Substitutions in a minibinder against an Xcc1710-like protein

The target was an Xcc1710-like domain-containing protein from Burkholderiales, possibly just one domain of it.

Target sequence: MKLQPDNSGAHQGITAYGSAFVEVNGIRYTHSIIVMPEGPVRAWPAPSFAALTHACFQDLIQTLSGSAMIELLLFGSGARLRFPSPQLMTPFVERNIALETMDSHAACRTYNILAAEGRRVAAALLVGPDA

Starting minibinder, 85 residues: MSEEERELSEEFIRRAQRAFRKLARSTRDPEARRAARFYAEHPRYGAKYLALGERGLIRVSERAGLNAEERAYLRRLLELFDEER

Structure prediction before any mutation:
């Protein structure tokens, strides 16, 4: 799926996706990633929903803390909507970062829209054959 | 300056908390029920989530192509919040 991001003020726009990949600024990723409006795409060592741990979410929080005041994290749960366990959400409560769950492709589309509006949004996307 | 710098009033927080409690009682999906209960137990955080949803996520949900389940959850939450005025 090709996307047409309207991101005149942003560095990172999601430009395509498929069943096992996401493309950011024309670069294809076949593993889970963290996308923010500014800065490089970061690898997210979260290979699938079933493999999610506190460590995955701690890594995510650490990555977000180096950025401009992210207010909303879009969690792309892979091929279908799946809510993470509440215990994994506690660090986001402590950092006052809202977490919104949707399938990974919906997260790509939502990220592009919100980032183009200038919102402080990040996307953590489960990507790959096991996502 | 943005809406995220605006402080949430205690009245808004309590109203949001009541909406999440109602959502948790009425939602049959166990994962969605647990999420709603979590927000009710963290009322300032739940209010922040709802405020972001009210201001943005529901309005972009059709443009983003959220599936019916994702949209239904957000819509139901906002309906309950409106009922708690």

The site included a largely nonpolar patch on the target (Phe83, Pro86, Met89, Phe92, Val93), a strand running from Ala98 through the acidic Glu100 to Met102, and a helix bearing Arg109 and Ile113. All structures and binding effects here are model predictions, so experiments might show something different. Each variant was built on and compared with the baseline, meaning the best design up to that point.

1. As far as predicted binding went, Tyr39Trp with Arg63Met was severely detrimental. In the binder's second helix, Tyr39 had rested against target Met89 and hydrogen-bonded to the Leu99 backbone. In its third, Arg63 had touched target Ile113 and formed a salt bridge with Glu117. The variant could not be placed reliably. Losing the hydroxyl, the charge or both may have mattered.

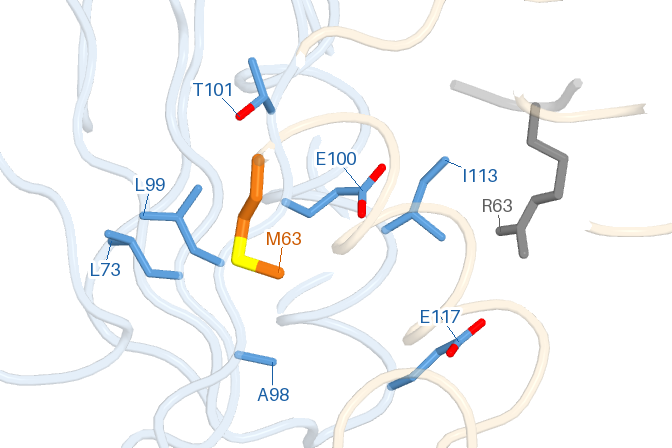
Arg63Met laid onto the earlier pose, with the old side chain gray, the new one orange, and target residues including Ile113 and Glu117 blue. Dashes in these pictures mark polar contacts in a single prediction; the text follows the consensus of the predictions, so the two can differ.

2. Predicted affinity with Arg34Trp was compromised. Arg34, in the binder's second helix, had leaned on target Pro86, and with tryptophan no dependable binding arrangement emerged. A rigid, bulky ring may fit there less easily than a flexible arginine.

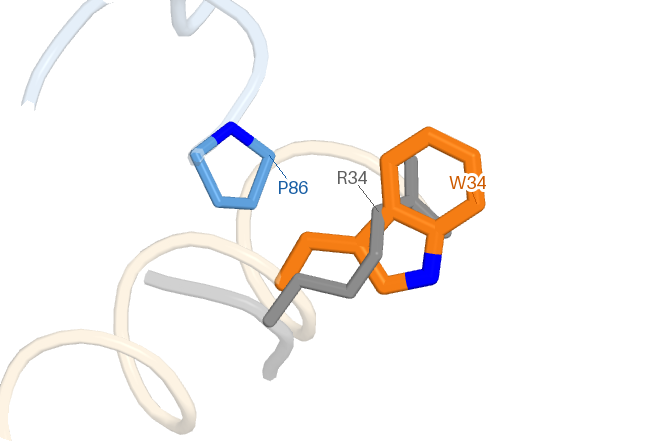
Arg34Trp beside target Pro86.

3. The Phe38Ser variant was expected to be far less able to bind the target. The second-helix ring had covered target Pro86, Met89 and Val93, whereas the serine variant had no trustworthy pose. A small polar side chain probably could not bury that hydrophobic surface.

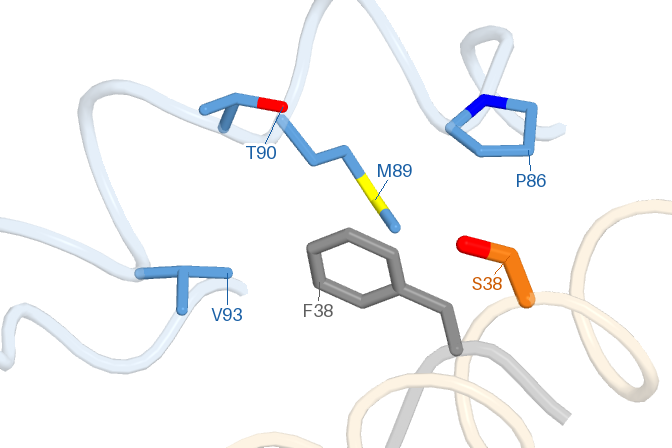
Phe38Ser with target Pro86, Met89, Thr90 and Val93.

4. Modelled binding with Leu74Lys improved. Leucine in the binder's fourth helix had only grazed target Glu100, while lysine formed a salt bridge with it. Giving that carboxylate an oppositely charged partner likely explains the gain. Lys74 entered the baseline.

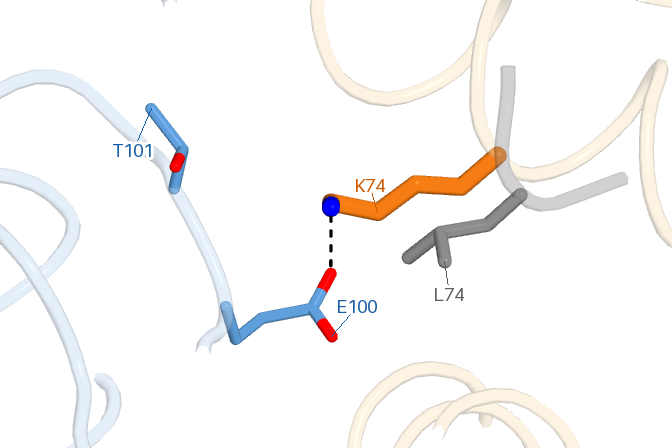
Leu74Lys with target Glu100 and Thr101.

5. Arg34Ala with Ser61Trp was predicted to be beneficial. Alanine kept the contact with target Pro86, suggesting that a long side chain was unnecessary there. Position 61, in the binder's third helix, made no consistent target contact before or after. The contacts did not explain the gain, and neither substitution could be credited alone. Both were carried forward.

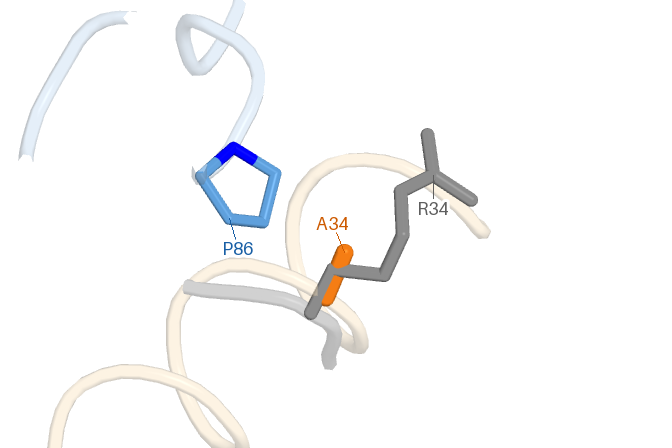
Arg34Ala beside target Pro86.

6. Computed affinity with Glu4His was essentially unaltered. Neither side chain at this loop position near the binder's N-terminus engaged the target steadily in this comparison, and the baseline kept Glu4.

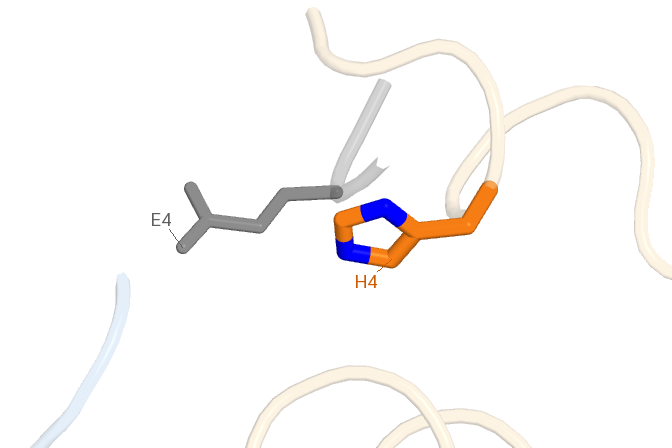
Glu4His, with the old binder laid onto the new pose and no target residue near enough to draw.

7. Tyr45Trp was expected to leave the binder better able to bind. The third-helix tyrosine had contacted target Phe92, Val93, Ile97 and Ala98, with hydrogen bonds to the Ile97 and Leu99 backbones. Tryptophan lay against target Met89, Phe92, Val93, Asn96 and Leu99, bonding to the Phe92 and Ile97 backbones. The larger ring plausibly filled this mostly nonpolar patch better, although binder Tyr39 lost contact with target Met89. Trp45 joined the baseline.

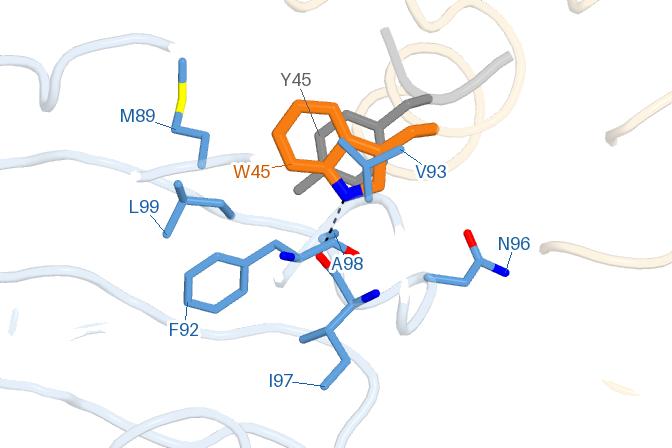
Tyr45Trp among target Met89, Phe92, Val93 and Asn96 through Leu99.

8. With Trp45Phe and Glu70Tyr, predicted binding worsened. Phenylalanine reached only target Phe92 and Val93 and made neither backbone hydrogen bond. In the binder's fourth helix, Tyr70 stayed against target Leu81 and Met102, trading a hydrogen bond to the Asp103 backbone for bonds to Glu100 and the Thr101 backbone. Binder Glu31 also lost a salt bridge to target Arg82. The smaller ring at position 45 was a plausible cause, though it was not tested alone.

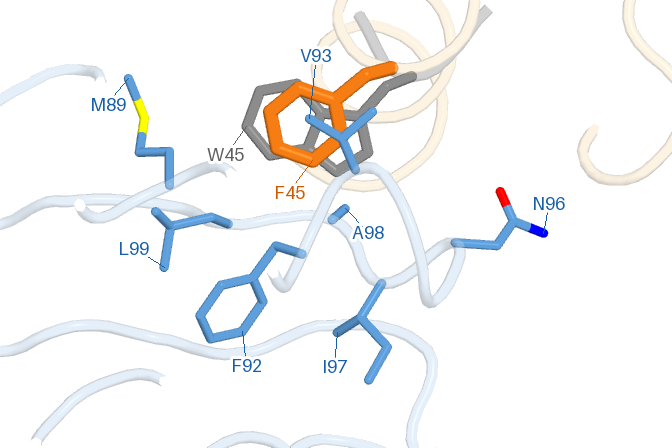
Trp45Phe among target Met89, Phe92, Val93 and Asn96 through Leu99.

9. Lys48Glu with Ala64Tyr, both in the third helix, was detrimental to modelled binding. Lys48 had hydrogen-bonded to the backbone of target Asn96, which glutamate scarcely reached. Tyr64 touched target Arg109 and Ile113 but lacked alanine's backbone hydrogen bond to Arg109 and its contact with Thr110. Neighbouring binder Arg63 also let go of target Ile113 and Glu117. Either the charge reversal or the added bulk could have been responsible.

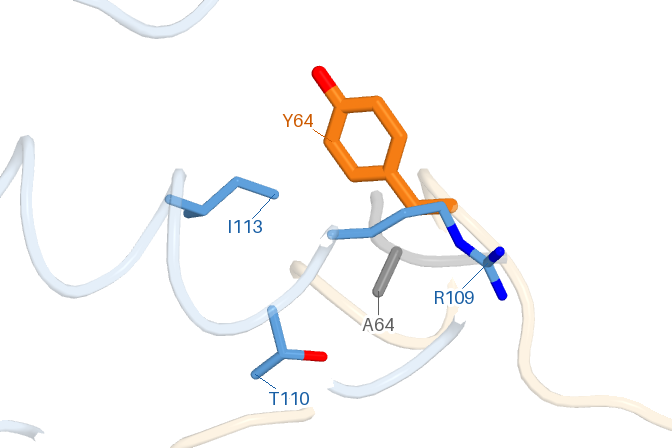
Ala64Tyr with target Arg109, Thr110 and Ile113.

10. For Glu69Gln, predicted affinity was about the same. Both side chains at this fourth-helix position rested on target Leu81, so that contact apparently did not need the charge. Binder Arg55 gained a salt bridge with target Glu71 but also approached the like-charged Arg119. The substitution was not kept.

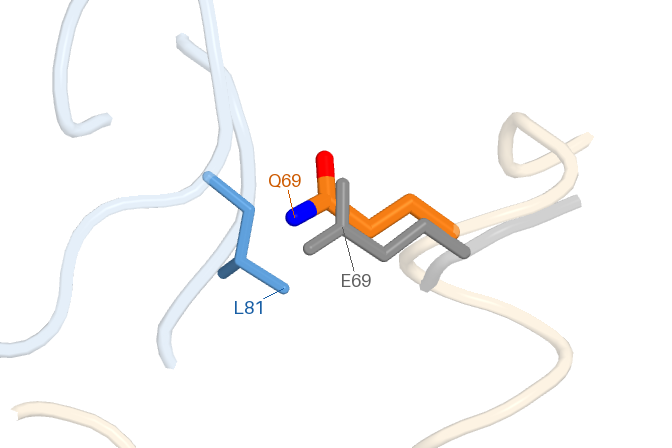
Glu69Gln beside target Leu81.

11. The variant with Tyr39Phe and Trp45Ile was expected to be less able to bind. Phe39 touched target Met89 but lost the hydrogen bond to the Leu99 backbone, and Ile45 replaced all of tryptophan's interactions with a contact to target Thr90. The binder shifted, pulling its Phe38 off target Met89 and Val93. This suggested that one or both original residues helped hold it in register.

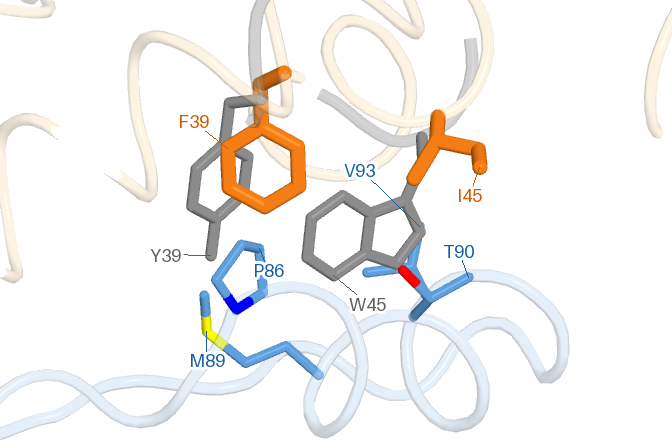
Trp45Ile and Tyr39Phe with target Pro86, Met89, Thr90 and Val93, the old binder laid onto the new pose.

12. Computed binding with Lys74Gln worsened. In the baseline, lysine lay against target Glu100, formed a salt bridge with it and hydrogen-bonded to the Thr101 backbone. Glutamine offered only a hydrogen bond to Glu100. Together with the earlier leucine, this pointed to positive charge as the useful feature.

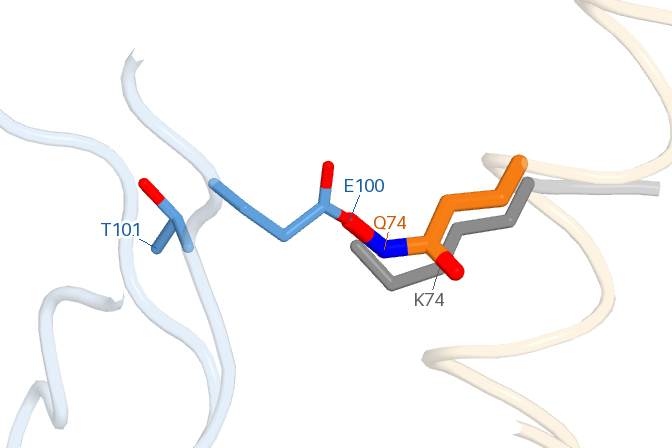
Lys74Gln with target Glu100 and Thr101.

13. Glu4His with Glu31Thr was roughly neutral in the predictions. Binder Glu4 had sat near the like-charged target Glu71 in this comparison, while histidine just brushed Arg120. In the second helix, Thr31 gave up the salt bridge to target Arg82 and only grazed Phe83. Binder Trp61 meanwhile gained a hydrogen bond to target Glu100. These effects may have been small or offsetting, and the baseline stood.

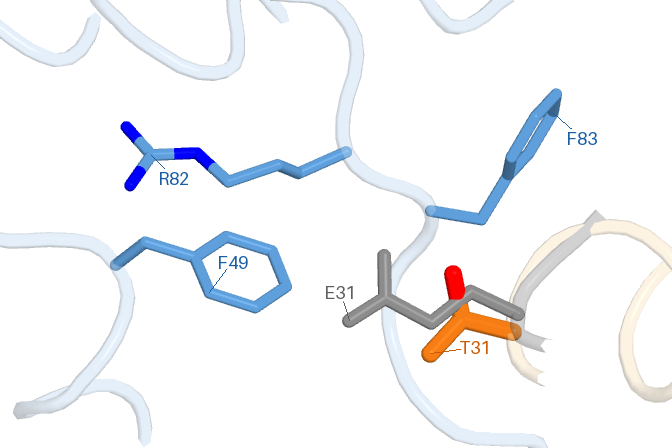
Glu31Thr with target Phe49, Arg82 and Phe83.

14. Predicted affinity with Glu54Pro was improved. The third-helix glutamate had no stable target contact, and proline made only a glancing one with target Glu100, so the contacts explained little. Removing negative charge near Glu100 or stiffening the local backbone might have helped. Pro54 was carried forward.

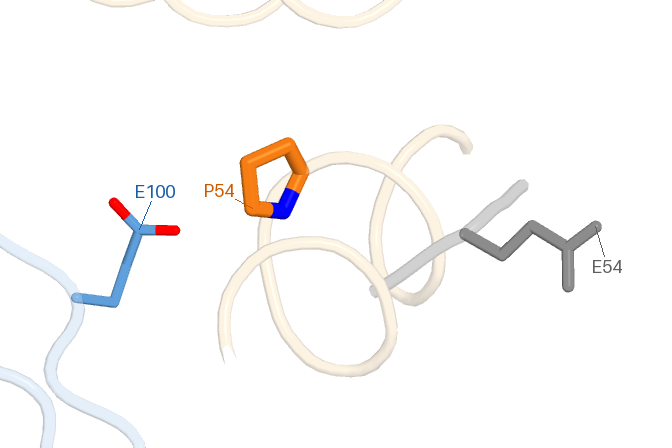
Glu54Pro near target Glu100, the old binder laid onto the new pose.

15. Ala35Val with Tyr39Trp was expected to leave the binder much less able to bind. In the second helix, Val35 kept alanine's contact with target Phe83 and added Met89. Trp39 lost the bond to the target's Leu99 backbone and settled on Met89 and Val93, both of which binder Phe38 vacated. The larger side chains may have crowded out existing packing, although their effects could not be separated.

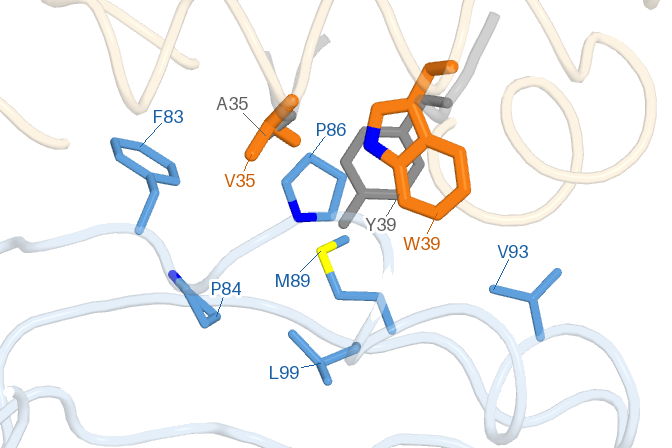
Ala35Val and Tyr39Trp with target residues including Phe83, Met89, Val93 and Leu99.

16. Modelled binding with Gly56Pro worsened. The third-helix glycine had no regular target contact. Proline lightly touched target Arg119, to which the backbone of binder Leu52 gained a hydrogen bond. Those contacts did not account for the loss, but proline may have strained a backbone shape that glycine allowed.

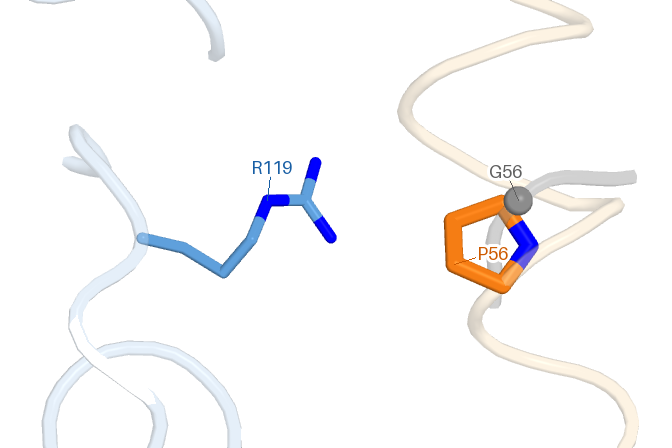
Gly56Pro near target Arg119.

The best design overall was variant 14, carrying Arg34Ala, Tyr45Trp, Glu54Pro, Ser61Trp and Leu74Lys. It was predicted to bind far better than the start, with a confidently modelled interface in which binder Trp61 lay against target Glu100 and Met102.

Final sequence: MSEEERELSEEFIRRAQRAFRKLARSTRDPEARAAARFYAEHPRWGAKYLALGPRGLIRVWERAGLNAEERAYKRRLLELFDEER

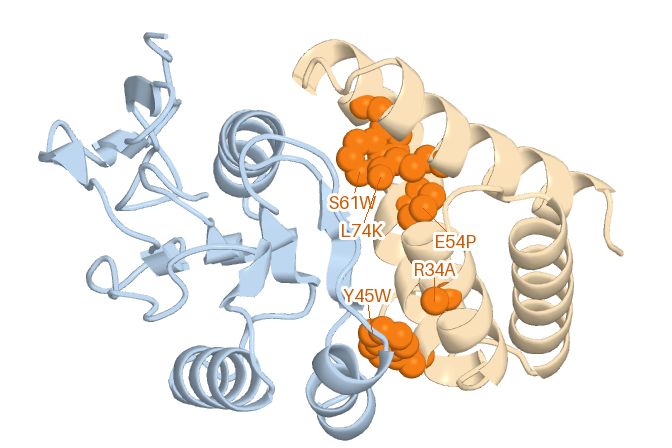
The final complex, with the target pale blue, the binder pale orange and side chains that differ from the start as orange spheres.

Against this target, the predictions favored aromatic cover over its Met89 and Val93 patch, supplied by binder Phe38 and Trp45, with tryptophan also hydrogen-bonding to the target backbone. They favored a positive side chain at binder position 74, facing target Glu100, and proline over glutamate at 54. The best design also retained binder Tyr39 and Lys48 for hydrogen bonds to the target backbone and had alanines at 34, 35 and 64, though support for these came mostly from paired substitutions. The charges at binder positions 4, 31 and 69 appeared dispensable. The predictions argued against a small polar residue at 38, an uncharged one at 74, tryptophan at 34 and proline at 56. Tryptophan at 39 and phenylalanine or isoleucine at 45 also looked worth avoiding, although each was seen only alongside another substitution.